Scientist: The starting design is an antibody Fv against an ImmA/IrrE family metallo-endopeptidase from Mogibacterium.

The target sequence is: MTRYEKLLAEYEDRVSVYERPSLIDGFIIDDCILINTHLTESEKLCILAEELGHYETSVGDLTFLDSIPKLKQEYRARKWGIEKICPYSTIQTAISNGCSNVYELSEELDLSVNFLNEALRYYNFI

The Fv sequences are: VH: EVQLQESGPGLVQPSQSLSITCTVSGFSLTKHAVHWVRQSPGKGLEWLGVIYAKGKQNYNAAFISRLSISKDNSKSQVFFKMNSLQTNDTAIYFCVRLAGLLVTTSYWGQGTLVTVSA VL: DVLMTQTPLSLPVSLGDQASISCRSSQTEYAEDLYYYLEWYLQKPGQSPKLLIYKGSNRESGVPDRFSGSGSGTDFTLKISRVEAADLGVYYCFQNFLGPGTFGGGTKLEIK

Modelled complex:
Amino acid sequence: MTRYEKLLAEYEDRVSVYERPSLIDGFIIDDCILINTHLTESEKLCILAEELGHYETSVGDLTFLDSIPKLKQEYRARKWGIEKICPYSTIQTAISNGCSNVYELSEELDLSVNFLNEALRYYNFI
Amino acid sequence: EVQLQESGPGLVQPSQSLSITCTVSGFSLTKHAVHWVRQSPGKGLEWLGVIYAKGKQNYNAAFISRLSISKDNSKSQVFFKMNSLQTNDTAIYFCVRLAGLLVTTSYWGQGTLVTVSA
Amino acid sequence: DVLMTQTPLSLPVSLGDQASISCRSSQTEYAEDLYYYLEWYLQKPGQSPKLLIYKGSNRESGVPDRFSGSGSGTDFTLKISRVEAADLGVYYCFQNFLGPGTFGGGTKLEIK
């Protein structure tokens, strides 16, 4: 199973995930997630983690979500997604196994370069 | 102490192949990439290619048709081979361990001068 | 391959002057991220290049604080606040973001 398929399976009882052609990469409404079917497997994994971040950080109260700025909501979701699919120890292990730049990490971890640069900044590697 | 040392032929005739051996010490080729860089009066520093810790290569597009890089991890040696040399390939050739995500410095060999002349 | 365009090619200064060296990347996708994979080197005659700045703005051990690196978009700058004789030589920018790596064409810092 791919990393994307494993994450889908973990949440199959809590969210419904649909793959459709789309102009945007993904979004969530309530417990329904749409992912652009034209993304690569690594991109789909990264987008799914981000949308699950919105699911997990929205405590289920839409009034609370409306009460905080959109930028802060995106940060909370992104933080959750990074820690879920790219823990600090995962990056440490990849570096100790010979990854020296973001290109090598992307190949080793099967994550998009954009997602990895966000994770590297989040953990203060860069 | 991290060290890299190039060993090459010095003088090469046009159309011949160049072979350079980089011998490393103080680190493992299974943990670090080794890059190749040359320096010429006309072009300054040129990045030529890399062999990564896991053995994958990547090359400067201008050299990909005539350059190959290989290594022997157990001998701590990296091998550089470039075919079809011309006089404008006259340069100092370096093997280099560049800075990475955790490594905050670079280590350069002393360089080996390769002169291409008839 | 990413083109790194360095300006000026030659920078004559007097000792004690401020010097500013520019490097521009042809890479527009992820341009803000490339800065964190940018390095600056100084090469003195007869020596191998030496790393001055890594990850855009971090000084290598032993590099004086009169050296500073900065960047915005695809444009990157090395500044030397008070040029000393030991600073003379050729400066190169280098990126190693999404292989292959590439050097700028170099800037010779020299006395007027």
């Amino acid at each position: 199973m791919t990393r994307y398929e494993k994450l889908l399976a973990e949440y199959e009882d809590r969210v419904s995930v649909y793959e459709r052609p789309s102009l945007i990469d993904g979004f969530i409404i309530d417990d329904c997630i749409l992912i652009n079917t034209h993304l690569t497997e690594s991109e789909k994994l990264c987008i799914l983690a981000e949308e699950l971040g919105h699911y997990e950080t929205s405590v289920g109260d839409l009034t609370f979500l409306d009460s905080i700025p959109k930028l802060k909501q995106e940060y909370r979701a992104r933080k959750w997604g990074i820690e879920k699919i790219c823990p600090y120890s995962t990056i440490q292990t990849a570096i100790s196994n010979g990854c020296s730049n973001v290109y090598e990490l992307s190949e080793e971890l099967d994550l998009s370069v954009n997602f990895l640069n966000e994770a590297l900044r989040y953990y203060n590697f860069i | 102490e991290v060290q890299l040392q190039e060993s090459g032929p010095g003088l090469v005739q046009p159309s011949q192949s160049l072979s350079i051996t980089c011998t490393v010490s103080g680190f493992s080729l299974t943990k670090h990439a080794v890059h190749w860089v040359r320096q010429s009066p006309g072009k300054g520093l040129e990045w030529l290619g890399v062999i990564y810790a896991k053995g994958k290569q990547n090359y400067n597009a201008a050299f990909i048709s005539r350059l190959s890089i290989s290594k022997d991890n157990s001998k701590s040696q990296v091998f550089f081979k470039m075919n079809s040399l011309q006089t404008n390939d006259t340069a100092i050739y370096f093997c280099v361990r560049l800075a990475g995500l955790l490594v905050t410095t670079s280590y350069w060999g002393q360089g080996t001068l390769v002169t291409v002349s008839a | 391959d990413v083109l790194m365009t360095q300006t000026p090619l030659s920078l004559p200064v007097s000792l004690g002057d401020q010097a500013s060296i520019s490097c521009r990347s042809s890479q527009t996708e992820y341009a803000e991220d490339l800065y964190y994979y940018l390095e600056w080197y100084l090469q003195k005659p007869g020596q191998s290049p030496k790393l001055l700045i890594y990850k855009g703005s971090n000084r290598e051990s032993g590099v004086p604080d009169r050296f500073s690196g900065s960047g915005s978009g695809t444009d990157f700058t090395l500044k030397i606040s008070r040029v000393e004789a030991a600073d003379l030589g050729v400066y190169y920018c280098f990126q190693n973001f999404l292989g292959p790596g590439t050097f700028g064409g170099g800037t010779k810092l020299e006395i007027k």

How does it sit?

Colleague: Antibody residues are marked VH or VL and numbered sequentially along each chain; unmarked residues are the target's. VH Leu101 and Leu102 rest on a hydrophobic patch around Ile95, VH Lys54 pairs with Glu108, and VL loops cover Val102 and the helix from Val113 to Arg121. All structures and binding effects here are computed predictions, not measurements.

Scientist: Round one changes VH glutamine 57 to threonine, leucine 101 to tyrosine and valine 103 to isoleucine. Only the leucine has steady contacts: Ile95, Ser100, Asn101, Leu105 and Leu120. Is binding predicted to drop?

Colleague: No, it's predicted to rise, and this becomes the parent, the design later mutations build on. VH Tyr101 keeps that packing, reaches Phe125 and Ile126, and trades a backbone bond with Ser100 for a hydrogen bond to Val102's backbone. The other two still make no steady contact, so the ring plausibly helps, though it isn't tested alone.

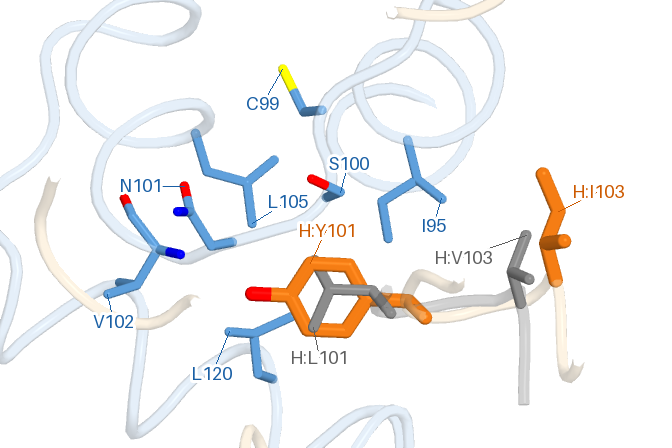
VH leucine 101 to tyrosine and valine 103 to isoleucine near Ile95 and Leu120, with old side chains gray, new ones orange and target residues blue. In every panel, a dashed line is a polar contact in that particular model; a bond that most other predictions lack is treated as absent in the text.

Scientist: Take VH tyrosine 52 to tryptophan, glycine 100 to aspartate and tyrosine 101 to glutamine. The first touches Glu104, the second grazes Ser100, and the third fills the patch. Is that predicted to be neutral?

Colleague: No, it's strongly detrimental in the model, with no reliable placement. Polar side chains may suit the hydrophobic patch poorly.

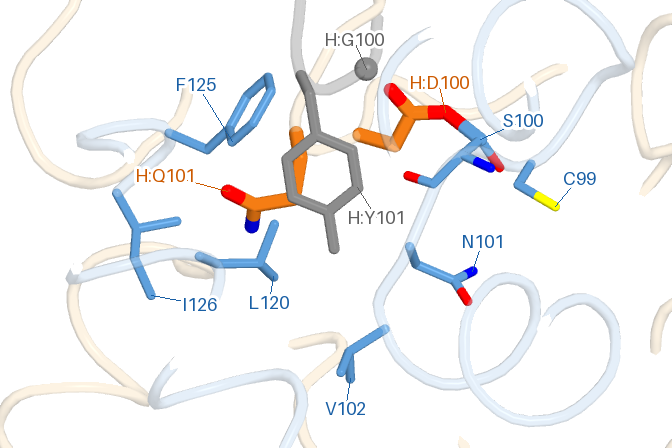
VH tyrosine 101 to glutamine and glycine 100 to aspartate near Ser100 and Leu120.

Scientist: I need something at least as good as the parent. VH Lys56 pairs with Glu107, and VL Phe97 lies against Val102. Does lysine 56 to leucine with phenylalanine 97 to tryptophan clear that bar?

Colleague: No, it's predicted to fall far short, and its position is uncertain. Leucine cannot make the salt bridge, and tryptophan may be too bulky.

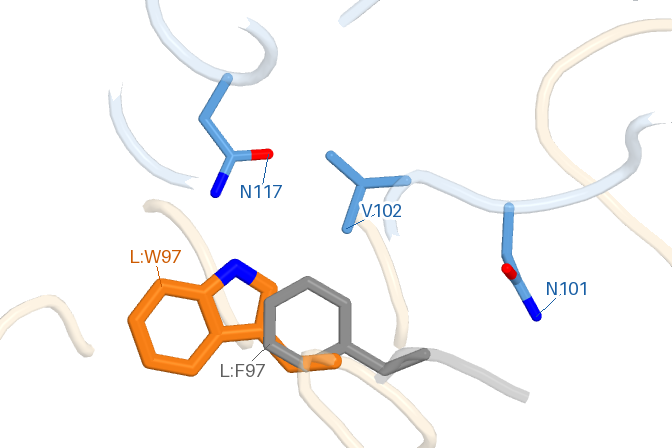
VL phenylalanine 97 to tryptophan near Val102 and Asn117.

Scientist: Do VH tyrosine 52 to lysine and lysine 54 to arginine, which contact Glu104 and Glu108 respectively, make it stickier?

Colleague: No, much less sticky by prediction, with no dependable pose. Positive charges might seem suited to glutamates, but ring packing may matter more.

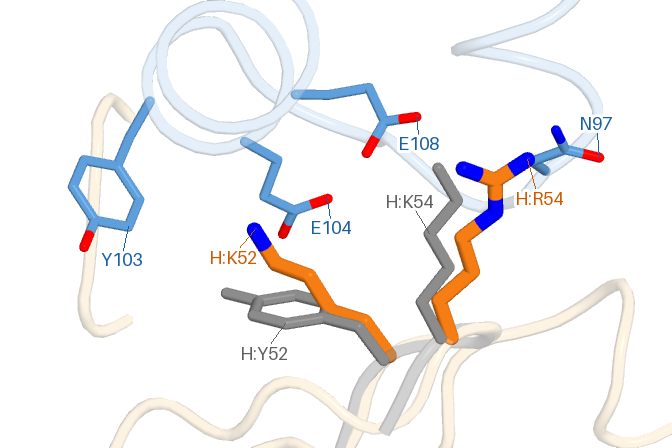
VH lysine 54 to arginine and tyrosine 52 to lysine near Glu104 and Glu108, laid onto the parent's pose.

Scientist: Classify VH tyrosine 101 to leucine with VL tyrosine 36 to isoleucine and phenylalanine 97 to tyrosine. They currently touch the patch, Ile126 and Val102, respectively.

Colleague: Predicted binding decreases. VL Ile36 still touches Ile126, and VL Tyr97 adds a hydrogen bond to Asn117, but VH Leu101 retains only Ile95. The emptier patch may outweigh the new bond.

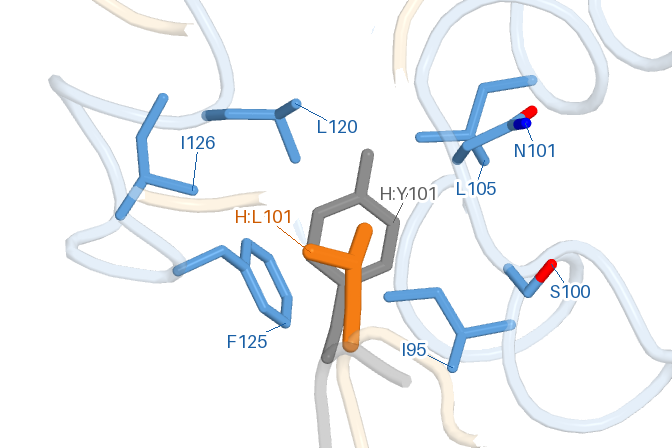
VH tyrosine 101 to leucine near Ile95, Leu105 and Leu120.

Scientist: I'm curious about VH alanine 33 to leucine with VL tyrosine 30 to phenylalanine and leucine 98 to aspartate. The alanine has no steady contact, the tyrosine touches Val113 and Asn114, and the leucine Val102 and Val113. Is the target held more firmly?

Colleague: No, far less firmly, the model predicts, and it settles on no pose. A charge against two valines is one plausible cause.

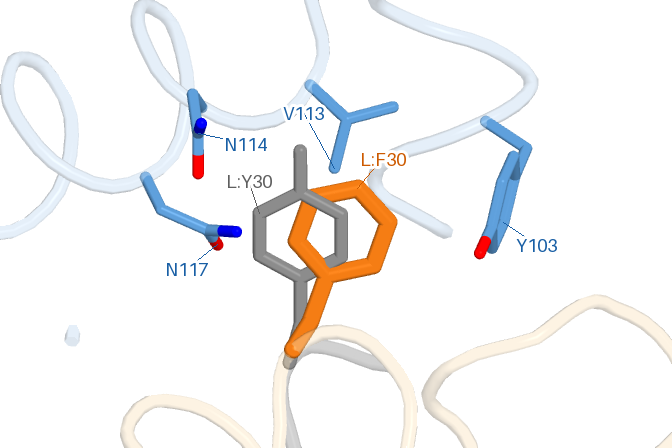
VL tyrosine 30 to phenylalanine near Val113 and Asn114.

Scientist: Assume VH leucine 102 to isoleucine with VL tyrosine 30 to proline and asparagine 96 to histidine. The leucine touches Ile95 and Phe125, the tyrosine Val113 and Asn114, and the asparagine hydrogen-bonds to Asn101. Is binding predicted to drop?

Colleague: Yes, sharply, leaving no trustworthy pose. Proline could distort its loop, and histidine may not reproduce the asparagine's bonds.

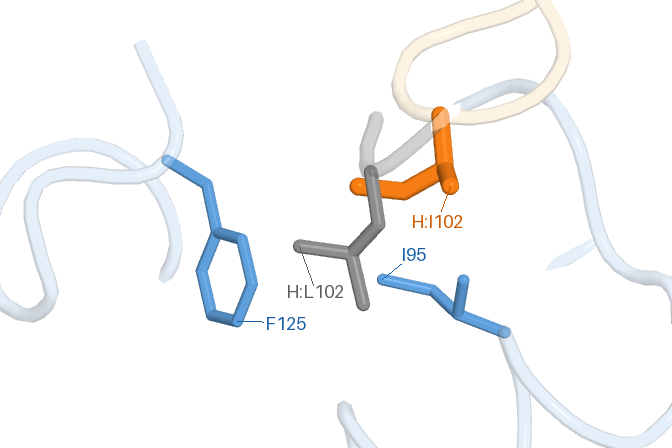
VH leucine 102 to isoleucine beside Ile95 and Phe125.

Scientist: Is VH lysine 54 to glutamine neutral alongside VL tyrosines 36 and 37 to phenylalanine? They contact Glu108, Ile126 and Asn101, respectively.

Colleague: No, it's predicted to be very detrimental, with the placement unresolved. A charge and two hydroxyls disappear together, so the cause is unclear.

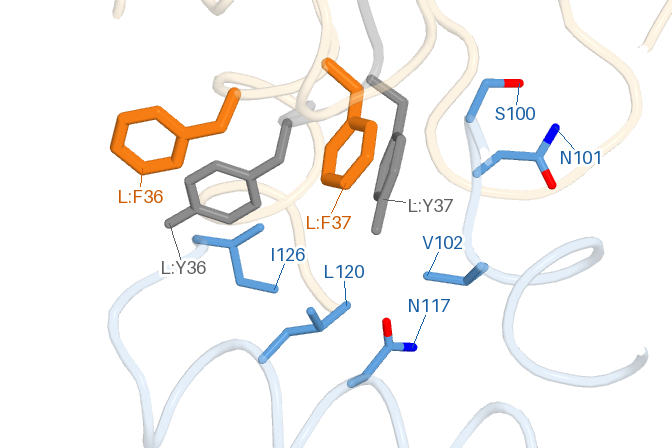
VL tyrosines 36 and 37 to phenylalanine near Asn101, Asn117 and Ile126.

Scientist: VL Asp33 bonds to Asn117 and pairs with Arg121, while VL Phe97 has packing and a backbone bond with Val102. Does aspartate 33 to tyrosine with phenylalanine 97 to leucine meet the parent's standard?

Colleague: Yes, it's predicted to surpass it, and becomes the parent. VL Tyr33 lies along Asn117, Glu118 and Arg121, hydrogen-bonding to Glu118, while VL Leu97 only brushes Val102. Broader coverage of the helix may repay the lost salt bridge.

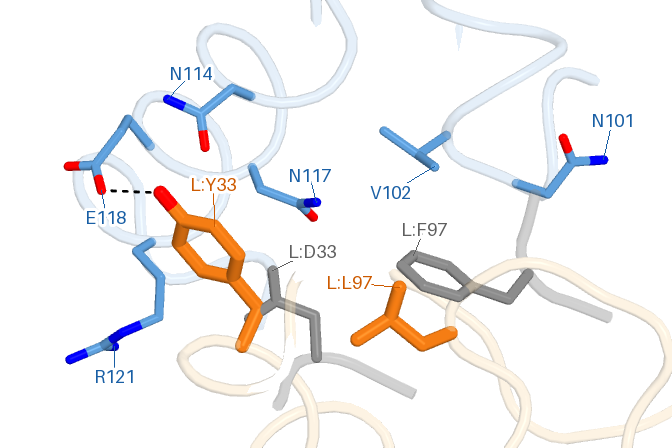
VL aspartate 33 to tyrosine and phenylalanine 97 to leucine near Val102, Glu118 and Arg121.

Scientist: Does changing that lightly engaged VL leucine 97 to tyrosine make it stickier?

Colleague: Yes, it's predicted to be stickier, and is carried forward. VL Tyr97 restores the packing and backbone bond with Val102 and hydrogen-bonds to Asn117, although VL Tyr33 loses its Glu118 bond. This single mutation earns the credit, probably because a hydroxyl-tipped ring serves both a hydrophobic and a polar neighbor.

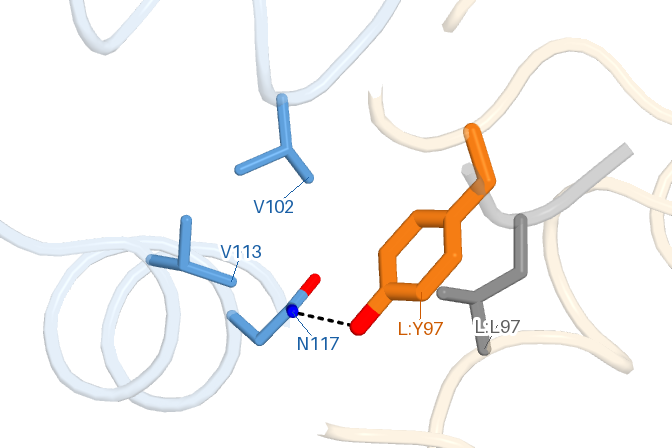
VL leucine 97 to tyrosine near Val102 and Asn117.

Scientist: How would you classify VH tyrosine 101 to leucine, in the patch, with VL tyrosine 30 to leucine, against Val113 and Asn114?

Colleague: As decreased predicted binding. VL Leu30 keeps both contacts. VH Leu101 regains the Ser100 backbone bond but loses Cys99, Ile126 and the Val102 bond, again suggesting that tyrosine fills this spot better.

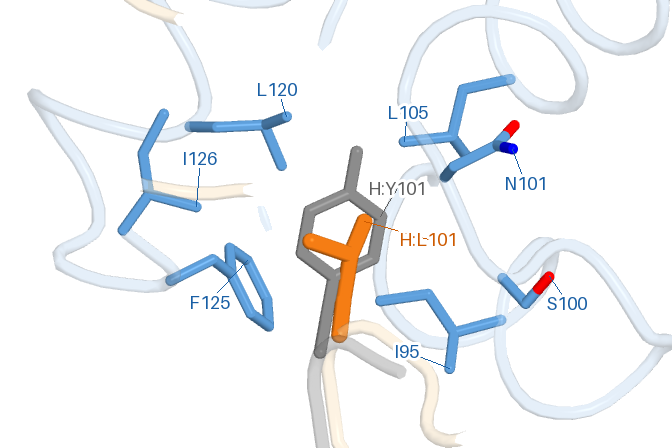
VH tyrosine 101 to leucine near Ile95, Leu120 and Ile126.

Scientist: VH Asn58 just grazes Tyr103. I wonder whether asparagine 58 to serine holds the target more firmly.

Colleague: No, about as firmly in the prediction, so the parent stays. Serine makes no steady contact, and the original one probably contributes little.

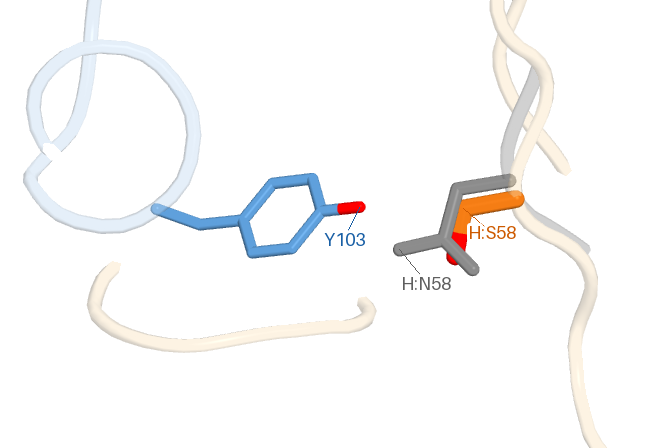
VH asparagine 58 to serine near Tyr103.

Scientist: Suppose we make VL tyrosine 36 to isoleucine and asparagine 96 to aspartate. The tyrosine touches Arg121 and Ile126, and the asparagine bonds to Asn101. Does predicted binding drop?

Colleague: Yes, steeply. VL Ile36 keeps Ile126 but misses Arg121, and VL Asp96 keeps only part of the bonding to Asn101. Shorter reach and a partly buried charge could both cost.

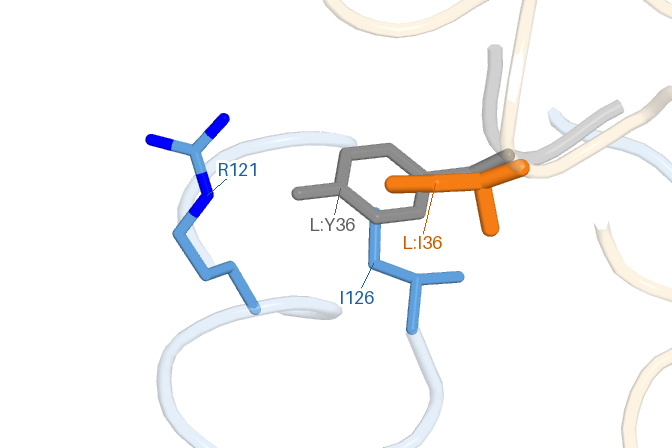
VL tyrosine 36 to isoleucine near Arg121 and Ile126.

Scientist: Is VH tyrosine 101 to phenylalanine with VL tyrosine 37 to leucine neutral? The first fills the patch; the second touches Asn101 and Val102 and bonds to Asn117.

Colleague: No, the predicted loss is large. VH Phe101 keeps most packing but loses the Val102 bond, and VL Leu37 touches only Ile126. VL Lys55 also loses its bond to Phe125's backbone. One or both hydroxyls likely matter.

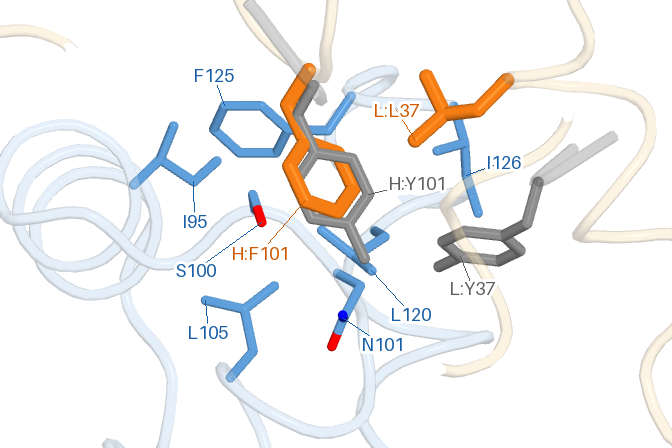
VH tyrosine 101 to phenylalanine and VL tyrosine 37 to leucine near Asn101, Leu120 and Ile126.

Scientist: Would VH lysine 31 to tyrosine with VL glutamate 32 to serine and glycine 99 to glutamate at least match the parent? The lysine has a backbone bond with Gly98, the glutamate skims Asn114, and the glycine skims Asn101 and Tyr103.

Colleague: No, it's predicted to fall far below. VH Tyr31 swaps that bond for packing on Asn97, VL Ser32 makes no steady contact, and VL Glu99 bonds to Asn101. These contacts don't readily explain so large a loss.

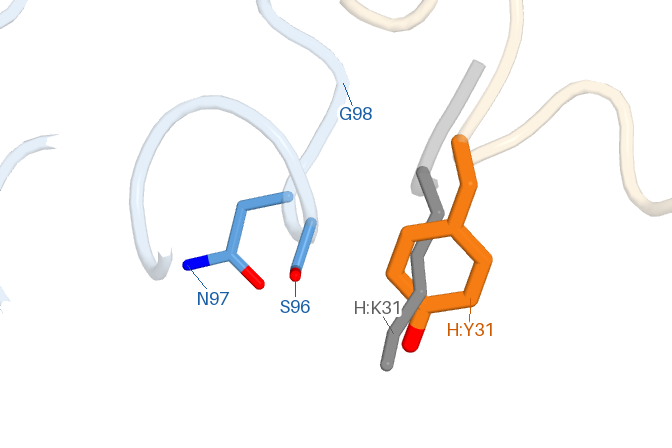
VH lysine 31 to tyrosine near Asn97 and Gly98.

Scientist: Does VH alanine 53 to serine with VL tyrosine 36 to proline and glycine 99 to arginine make it stickier? The alanine brushes Asn97, the tyrosine touches Arg121 and Ile126, and the glycine sits by Asn101 and Tyr103.

Colleague: No, far less sticky in the model, with no convincing pose. Proline removes an aromatic contact, and arginine may not fit where glycine does.

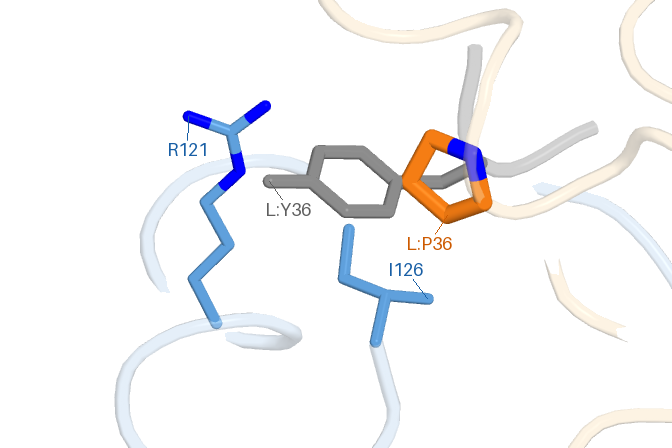
VL tyrosine 36 to proline near Arg121 and Ile126.

Scientist: Which design comes out best?

Colleague: The round ten design, with VH Thr57, Tyr101 and Ile103 and VL Tyr33 and Tyr97. It's predicted to bind far better than the start, with a confidently modelled interface.

Its sequences are: VH: EVQLQESGPGLVQPSQSLSITCTVSGFSLTKHAVHWVRQSPGKGLEWLGVIYAKGKTNYNAAFISRLSISKDNSKSQVFFKMNSLQTNDTAIYFCVRLAGYLITTSYWGQGTLVTVSA VL: DVLMTQTPLSLPVSLGDQASISCRSSQTEYAEYLYYYLEWYLQKPGQSPKLLIYKGSNRESGVPDRFSGSGSGTDFTLKISRVEAADLGVYYCFQNYLGPGTFGGGTKLEIK

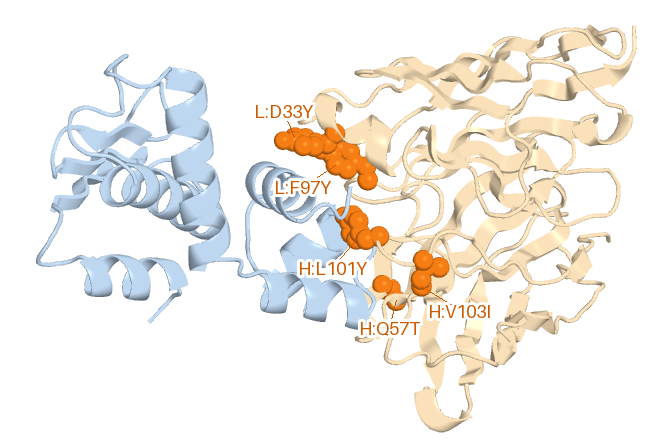
The final complex, with the target pale blue, the binder pale orange and side chains that differ from the start as orange spheres.

Scientist: So what does this target want?

Colleague: The predictions favor rings that both pack and hydrogen-bond: VH Tyr101 in the patch of Ile95, Leu105 and Leu120, and VL Tyr97 and Tyr37 spanning Val102 and Asn117. VL Tyr30, Tyr33 and Tyr36 cover the helix from Val113 to Arg121, and VH Tyr52 covers Tyr103 and Glu104. The favored design also keeps VH Lys54 and Lys56 against Glu108 and Glu107, VL Asn96 against Asn101, and hydrophobic VH Leu102 and VL Leu98.

The predictions disfavor shrinking the central tyrosines, putting charge on hydrophobic contacts, adding prolines to the first VL loop and enlarging VL Gly99. Those warnings mostly come from combined mutations, so each is an inference.